# An antibody Fv against a Haloarculaceae PRC-barrel domain

The starting design is a 225-residue antibody Fv modelled against a PRC-barrel domain-containing protein from Haloarculaceae, or possibly one domain of it. VH cups a pair of neighbouring loops, while VL meets one of those loops and the adjacent strands. All structures and binding outcomes here are computed, not measured.

Target: MSQVLANELADKRVLTTDGQEIGTLYSITADLDSGALDTLIVETDRHEVYGIESNANGRVSLPADTLEAISEHVVITPPE

Starting design: VH: QVQLVESGGGVVQPGGSLRLSCAASGFTFSDYFMHWVRQVPGKGLEWVAIIHAKGDGKYYADSVQGRFTISRDNSKKTLFLRMNSLRAEDTAVYYCAKDIHPGGYMDYWGQGTLVTVSS VL: DIQMTQSPSTLSASVGDRVTITCRASQGILIALAWYQQKPGKAPKLLIYKASTLQSGVPSRFSGSGSGTEFTLTITSLQPEDFATYYCQQTWAKPTFGQGTKVEIK

The predicted pose of the binder on its target:
Amino acid sequence: MSQVLANELADKRVLTTDGQEIGTLYSITADLDSGALDTLIVETDRHEVYGIESNANGRVSLPADTLEAISEHVVITPPE
Amino acid sequence: QVQLVESGGGVVQPGGSLRLSCAASGFTFSDYFMHWVRQVPGKGLEWVAIIHAKGDGKYYADSVQGRFTISRDNSKKTLFLRMNSLRAEDTAVYYCAKDIHPGGYMDYWGQGTLVTVSS
Amino acid sequence: DIQMTQSPSTLSASVGDRVTITCRASQGILIALAWYQQKPGKAPKLLIYKASTLQSGVPSRFSGSGSGTEFTLTITSLQPEDFATYYCQQTWAKPTFGQGTKVEIK
């Protein structure tokens, strides 16, 4: 039940704070009870992002605590 | 202008091996994930394998895991499928397909090459 | 593996008809779904990706909708060239295809 934001934020570019392009945002999920963000799902051509492997189709599921900012771009930092 | 041309199909006995090739042109081959998909004549489509753009991720359908190996040579713009321990149920037309981007959607397909596994 | 089930298996329609094909996933796949058209003797052609995004060069009479587990391909005015078999395909996990829907023109 944590998939509530599909398509509304889709296709935004995903960048690191030092400007490396990771890919595009596929979806963000949230905990419906608390409203806290849970997971960023990112389409990437990288084998891994922050040590987390992409799947067969090039999607990586990042903890929401990697999220730094959302504007025209999604900015991420390494997870804790 | 995107072209994908499969080759290497043929008739082989059960337990045999084949190596399929797919020559790519008209796009930057090294930027895209690539797929193999097969189709038994008169039947539906079955995804076989995917390889990531740099060749550092390889994934297979359960039906071929451990018997087939996907690989690529980005300098030669060529995709490969090495098929070992072939079975009658591997008889199919084998297509190579270009991923549209990472995402698993196949926007361009080759003409296919027929593999027949029979005694 | 995620199973994809299409209905109907075969569909007869006339030129100009509105045609609807459904595809059901065995688990939630968000919008990770494509539709392909295949004519006899030819490779499949991508029509729609991300459930509803029309591929370049595909006529606007084709549309896709749905999310989660249930998806629909619609042809709003069937043309003679639309006689073909249509496949859905999920890409949430290792790709899998539906069994296909053959559209026959009456």
């Amino acid at each position: 039940m944590s998939q509530v934001l599909a398509n509304e934020l889709a296709d935004k570019r995903v960048l690191t704070t030092d400007g490396q392009e990771i890919g595009t945002l596929y979806s963000i999920t949230a905990d419906l009870d608390s409203g806290a963000l849970d997971t960023l799902i990112v389409e990437t051509d990288r084998h891994e992002v922050y040590g987390i492997e992409s799947n067969a189709n090039g999607r990586v599921s990042l903890p929401a605590d990697t999220l730094e900012a959302i504007s025209e771009h999604v900015v991420i930092t390494p997870p804790e | 202008q995107v072209q994908l041309v499969e080759s290497g199909g043929g008739v082989v006995q059960p337990g045999g091996s084949l190596r399929l090739s797919c020559a790519a042109s008209g796009f930057t081959f090294s930027d895209y994930f690539m797929h193999w998909v097969r189709q038994v004549p008169g039947k539906g489509l079955e995804w076989v394998a995917i390889i990531h753009a740099k060749g550092d991720g390889k994934y297979y359908a359960d039906s071929v895991q451990g018997r087939f190996t996907i690989s690529r040579d980005n300098s030669k713009k060529t995709l490969f499928l090495r098929m070992n321990s072939l079975r009658a149920e591997d008889t199919a037309v084998y297509y190579c397909a270009k991923d549209i981007h990472p995402g698993g959607y196949m926007d361009y397909w080759g003409q296919g090459t027929l593999v027949t596994v029979s005694s | 593996d995620i199973q994809m089930t299409q209905s109907p298996s075969t569909l007869s329609a006339s030129v100009g008809d509105r045609v609807t094909i459904t595809c059901r996933a065995s688990q939630g796949i968000l919008i990770a779904l494509a539709w392909y058209q295949q004519k006899p003797g030819k490779a499949p052609k991508l029509l729609i990706y991300k459930a509803s995004t029309l591929q370049s060069g595909v006529p606007s009479r084709f549309s896709g909708s749905g999310s989660g587990t249930e998806f629909t391909l619609t042809i709003t005015s069937l043309q003679p060239e639309d006689f073909a078999t249509y496949y859905c395909q999920q890409t949430w996990a290792k790709p899998t295809f539906g069994q296909g829907t053959k559209v026959e023109i009456k």

Numbering is sequential along each chain. Binder residues are marked VH or VL, and unmarked residues belong to the target.

At the centre is the loop from Glu53 to Gly58. VH His52 and VH Tyr59 hydrogen-bond to its backbone, and Asn57 is surrounded by VH Phe33, VH Gly103, VL Thr91, VL Ala93 and VL Pro95. To one side, VH covers Thr44, Asp45 and His47. To the other, VL Trp92 rests on Tyr26 and VL Lys50 forms a salt bridge with Asp11. Each mutant is built on, and compared with, the best design so far, the working design.

## The rims at His47 and Tyr26

The VH Gly57 to Leu mutant looks like a far worse binder than the working design in the predictions. This CDR-H2 glycine only grazes His47, and with leucine the complex has no reliable pose. Glycine may be needed for the shape of the turn, or there may be no room for a side chain.

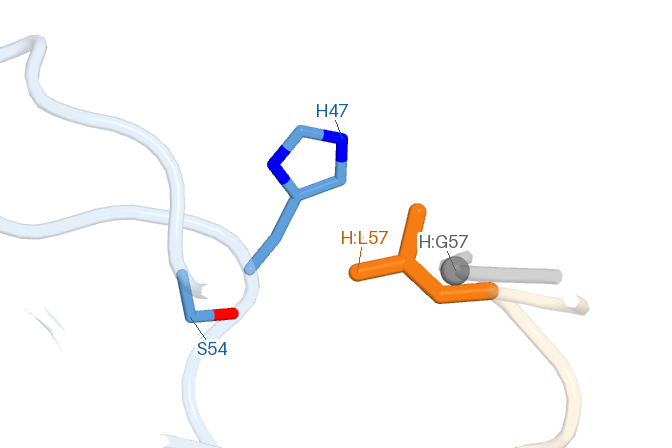
VH Gly57 to Leu near His47 and Ser54, with the old side chain gray, the new one orange and target residues blue. The close-ups each come from a single predicted structure, whose polar contacts are dashed; only those that persist from model to model count as bonds in the text.

VL Ile31 to Met is likely a wash. The CDR-L1 isoleucine brushes Tyr26, and the longer methionine brushes Asn7 as well. Neither packs firmly, which probably explains the indifference, and isoleucine stays.

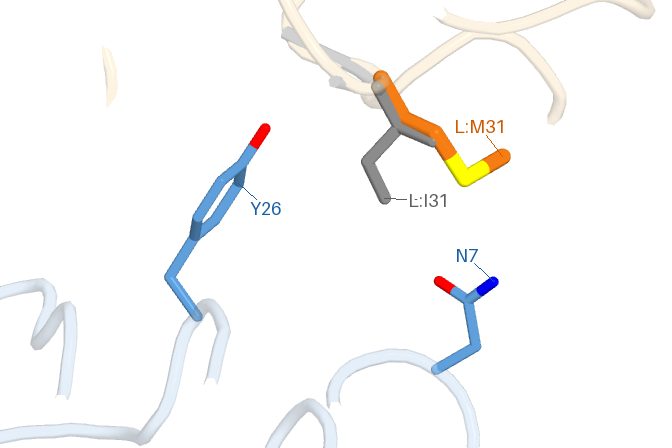
VL Ile31 to Met beside Asn7 and Tyr26.

## CDR-H2 and its neighbours

In simulations of the complex, the mutant combining VH His52 to Gln and VH Gly57 to His is predicted to bind far less favorably than the working design. The original histidine hydrogen-bonds to the backbone of Asn55 and Ala56, but the mutant gives no dependable pose in which to check glutamine. The changes cannot be separated, though the earlier leucine result makes losing the glycine a plausible cause.

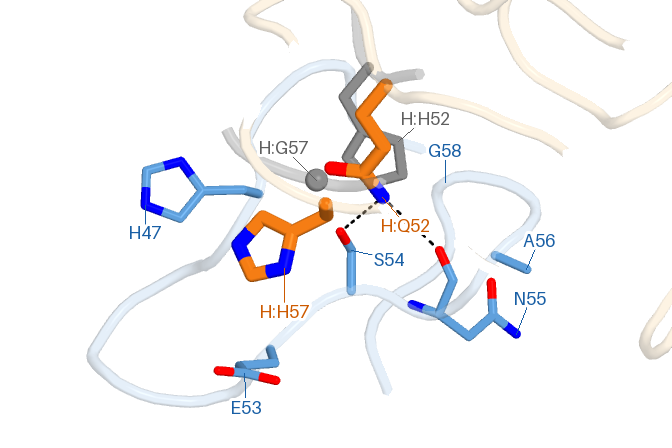
VH His52 to Gln and VH Gly57 to His, with His47 and the loop around Asn55 and Ala56.

If VH His52 to Trp is tested, the prediction is that it comes out behind the working design. Again the pose is uncertain. The fused indole ring may be unable to fit while keeping histidine's backbone hydrogen bonds.

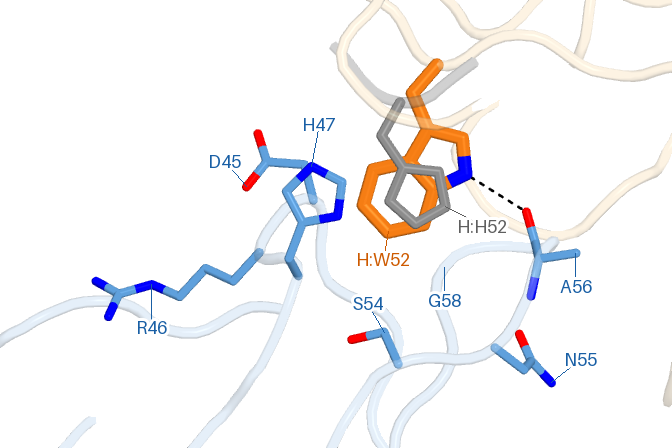
VH His52 to Trp among Asp45, His47, Asn55 and Ala56.

VH His35 to Phe together with VH Asp56 to Gly is expected to weaken binding greatly. The CDR-H1 histidine lies just within reach of Asn57, while the aspartate packs against His47 and hydrogen-bonds to it through its backbone. One change removes a polar ring and the other a packing side chain, but with no trustworthy pose neither can be singled out. The starting design remains the working design.

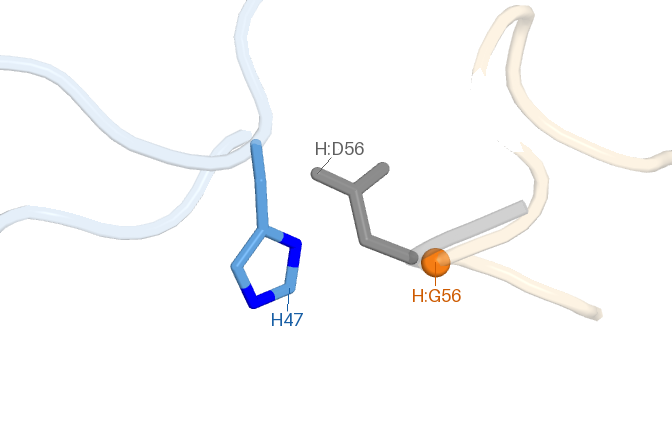
VH Asp56 to Gly next to His47.

## CDR-H3 and the floor beneath Ala56

The VH Pro102 to Leu mutant looks like a better binder in the predictions. Proline in CDR-H3 lies against Thr44 and Asp45, and leucine keeps both while extending to Glu43. Even acidic residues offer carbon surface along their stems, and leucine probably covers more of it. A backbone hydrogen bond from VL Ala32 to Tyr26 is lost, but this mutant becomes the working design.

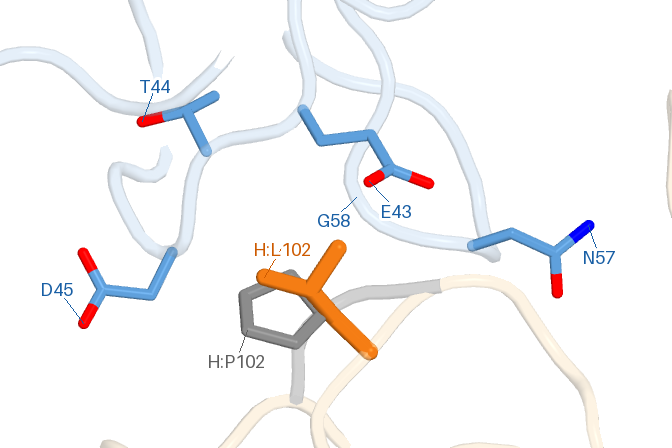
VH Pro102 to Leu against Glu43, Thr44 and Asp45.

VH Leu102 to His is likely a setback. Histidine covers the same residues and adds a hydrogen bond to the Thr44 backbone, and VL Leu30 now packs on Tyr26. The extra contacts do not explain the result; perhaps burying a polar ring costs more than the bond returns. Leucine is kept.

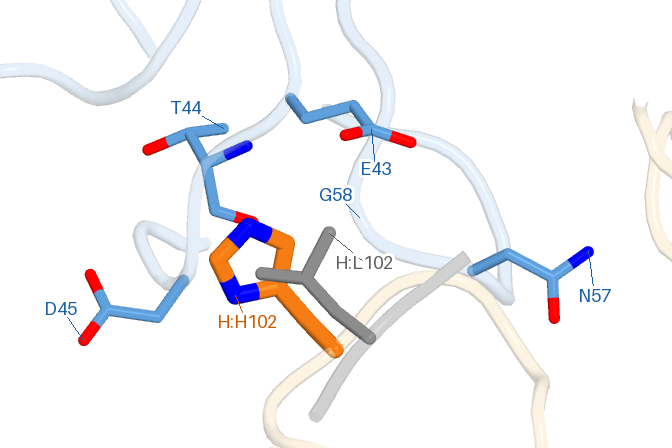
VH Leu102 to His beside Glu43, Thr44 and Asp45.

In simulations, the VH Ile50 to Leu mutant is predicted to bind less favorably than the working design. Either side chain supports Ala56 from the base of CDR-H2, but with leucine VH Phe33 loses Asp45 and VH Tyr59 loses its hydrogen bond to Ser54. Moving the branch point seems to unsettle the neighbours, so isoleucine stays.

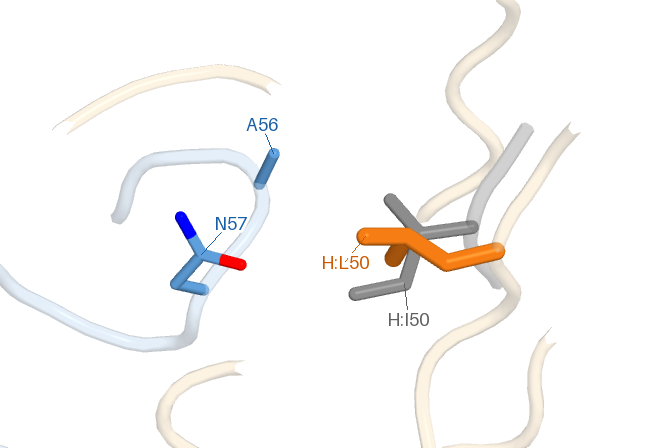
VH Ile50 to Leu near Ala56 and Asn57.

## The Tyr26 face and the cleft between the loops

If VL Trp92 to Glu is tested, it is predicted to come out ahead. The CDR-L3 tryptophan packs on Tyr26 and Ile41, with a backbone hydrogen bond to Asn55. Glutamate trades these for a hydrogen bond to Tyr26. A smaller, polar side chain may suit this spot near Arg59, although no salt bridge appears. The glutamate joins the working design.

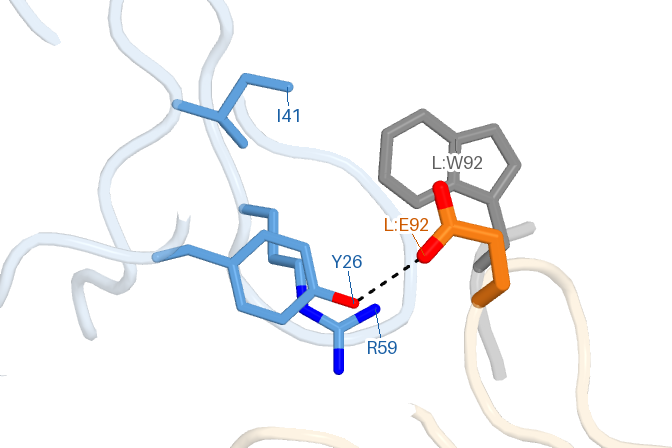
VL Trp92 to Glu with Tyr26, Ile41 and Arg59.

VH His52 to Tyr with VL Leu30 to Trp is expected to leave binding about as it is. Tyrosine packs on Asp45, Arg46, His47, Ser54 and Gly58, keeps the backbone bond to Asn55 and exchanges the one to Ala56 for Gly58. In CDR-L1, tryptophan extends leucine's contact with Tyr26 to Gln3, Leu5 and Ser27. VH Tyr59 gains a hydrogen bond to Glu53, but VH Asp56 stops packing on His47 and VL Glu92 loses its bond to Tyr26. Gains and losses may cancel, and the pair is not carried forward.

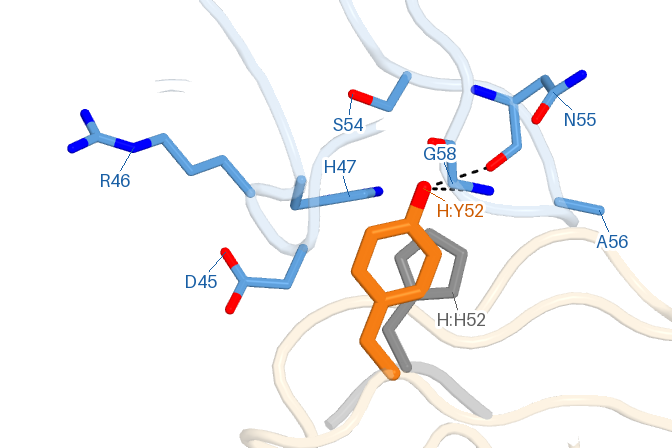
VH His52 to Tyr between the Asp45 to His47 and Ser54 to Gly58 stretches.

The mutant pairing VH His52 to Tyr with VH Leu102 to Val looks, by prediction, neither better nor worse. Tyrosine repeats its broad contacts, valine covers Glu43 to Asp45 as leucine does, and VH Tyr59 picks up a hydrogen bond to His47. Both seem tolerated, though one could be masking the other. The working design is unchanged.

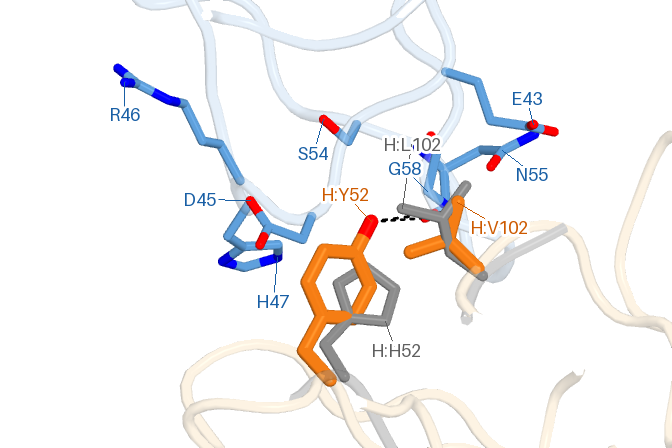
VH His52 to Tyr and VH Leu102 to Val, with Glu43, Asp45, His47 and Asn55.

VL Lys50 to His is likely a wash. The CDR-L2 salt bridge to Asp11 disappears, histidine finds no lasting partner, and VL Glu92 again lets go of Tyr26. These bonds apparently add little, as is common where water competes for polar groups. Lysine stays.

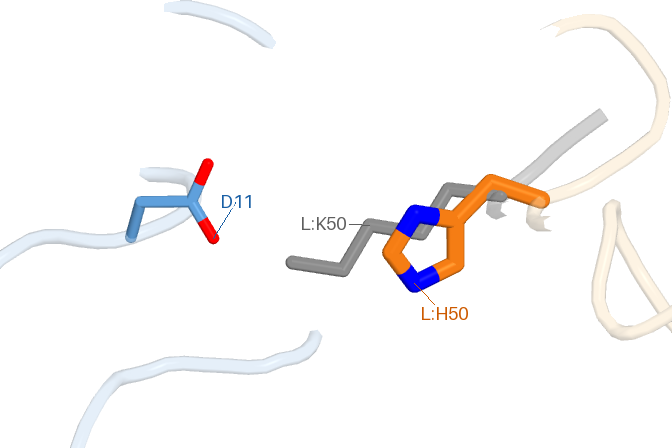
VL Lys50 to His opposite Asp11.

## Around the Ser54 to Gly58 loop

In simulations, the VH Tyr59 to Ile mutant is predicted to bind far less favorably than the working design. Tyrosine lies along Asn55 and Ala56 and hydrogen-bonds to the Ser54 backbone. Isoleucine, shorter and without a hydroxyl, retains only Ala56, and VH Phe33 slips off Asn57. The tyrosine, which is kept, probably holds this loop in place.

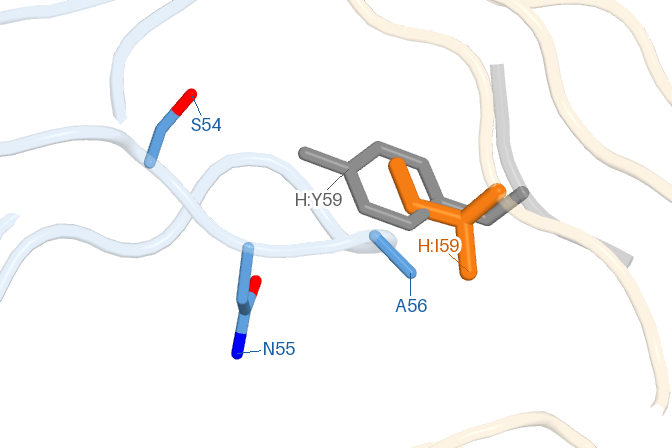
VH Tyr59 to Ile alongside Ser54, Asn55 and Ala56.

If VH Gly104 to Tyr is tested, it is predicted to fall far behind. The glycine scarcely reaches Asn57, but it follows VH Gly103, whose backbone bonds to Asn57 and Arg59. No reliable pose emerges with tyrosine, which may crowd the site or distort CDR-H3, so glycine remains.

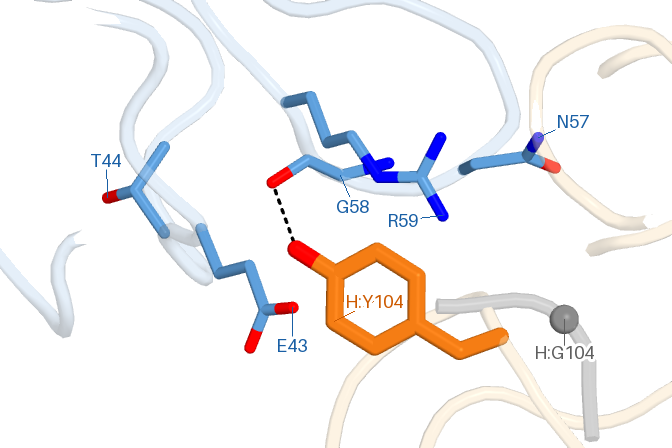
VH Gly104 to Tyr near Glu43, Asn57 and Arg59.

## The VL loops and the His47 edge

VL Leu30 to Trp with VL Pro95 to Asn is expected to improve binding. Tryptophan again spreads beyond Tyr26 onto Gln3, Leu5 and Ser27. In CDR-L3, asparagine hydrogen-bonds to Asn57, which proline by now only grazes. VH Ile50 also gains packing on Asn57, VL Thr91 shifts a hydrogen bond from Asn57 to Arg59, and VL Glu92 loses its bond to Tyr26. Wider strand coverage and a polar partner for Asn57 could both help, but neither change is tried alone. Both enter the working design.

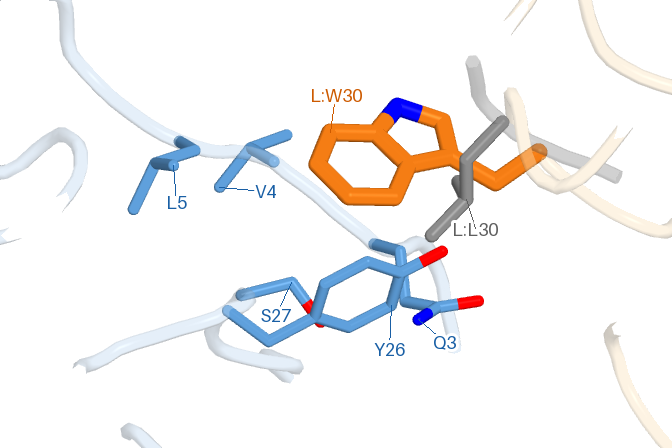
VL Leu30 to Trp over Gln3, Leu5, Tyr26 and Ser27.

The VH Asp56 to Trp mutant looks like a worse binder in the predictions. Tryptophan still packs on His47, but the backbone hydrogen bond is gone. Aspartate may set the CDR-H2 turn so that this bond can form, and it is retained.

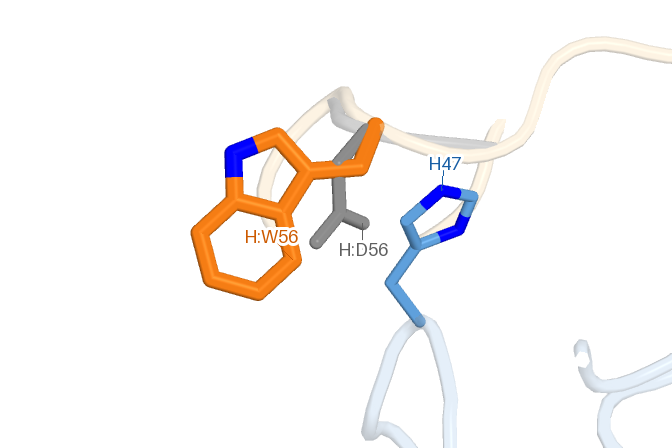
VH Asp56 to Trp against His47.

## What this target wants

The best design overall carries VH Pro102 to Leu, VL Leu30 to Trp, VL Trp92 to Glu and VL Pro95 to Asn. Its predicted binding is far better than that of the starting design, with moderate confidence in the modelled interface.

Final design: VH: QVQLVESGGGVVQPGGSLRLSCAASGFTFSDYFMHWVRQVPGKGLEWVAIIHAKGDGKYYADSVQGRFTISRDNSKKTLFLRMNSLRAEDTAVYYCAKDIHLGGYMDYWGQGTLVTVSS VL: DIQMTQSPSTLSASVGDRVTITCRASQGIWIALAWYQQKPGKAPKLLIYKASTLQSGVPSRFSGSGSGTEFTLTITSLQPEDFATYYCQQTEAKNTFGQGTKVEIK

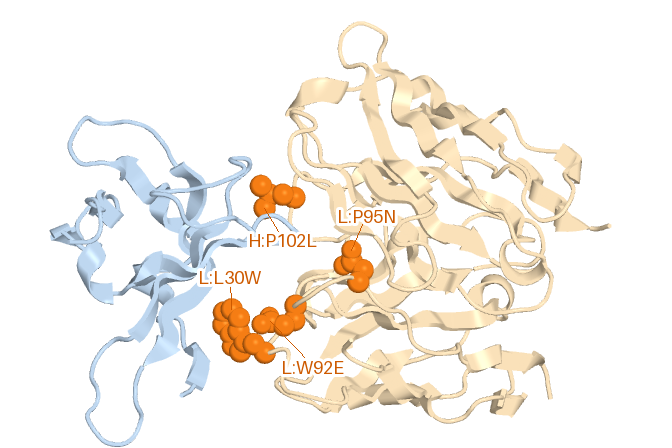
The whole final complex, with the target pale blue, the binder pale orange and the side chains that differ from the start as orange spheres.

The predictions favor a close grip on Ser54 to Arg59. That means tyrosine at VH 59, isoleucine at VH 50, and histidine or possibly tyrosine at VH 52 to bond to the loop's backbone. VH Phe33 packs against Asn57, while VH Gly103, VL Thr91, VL Ala93 and VL Asn95 supply its hydrogen bonds.

On the flanks, they favor an aliphatic side chain such as leucine at VH 102 over Glu43 to Asp45, and aspartate at VH 56 against His47. On the Tyr26 face, they favor a broad aromatic at VL 30, at least alongside VL Asn95. Glutamate is preferred to tryptophan at VL 92, even though it has no steady contact in the final model. VL 31 and VL 50 appear more forgiving.

The predictions argue against bulky replacements for VH Gly57 and VH Gly104, tryptophan at VH 52 or VH 56, histidine at VH 102, and a shorter, nonpolar side chain at VH 59.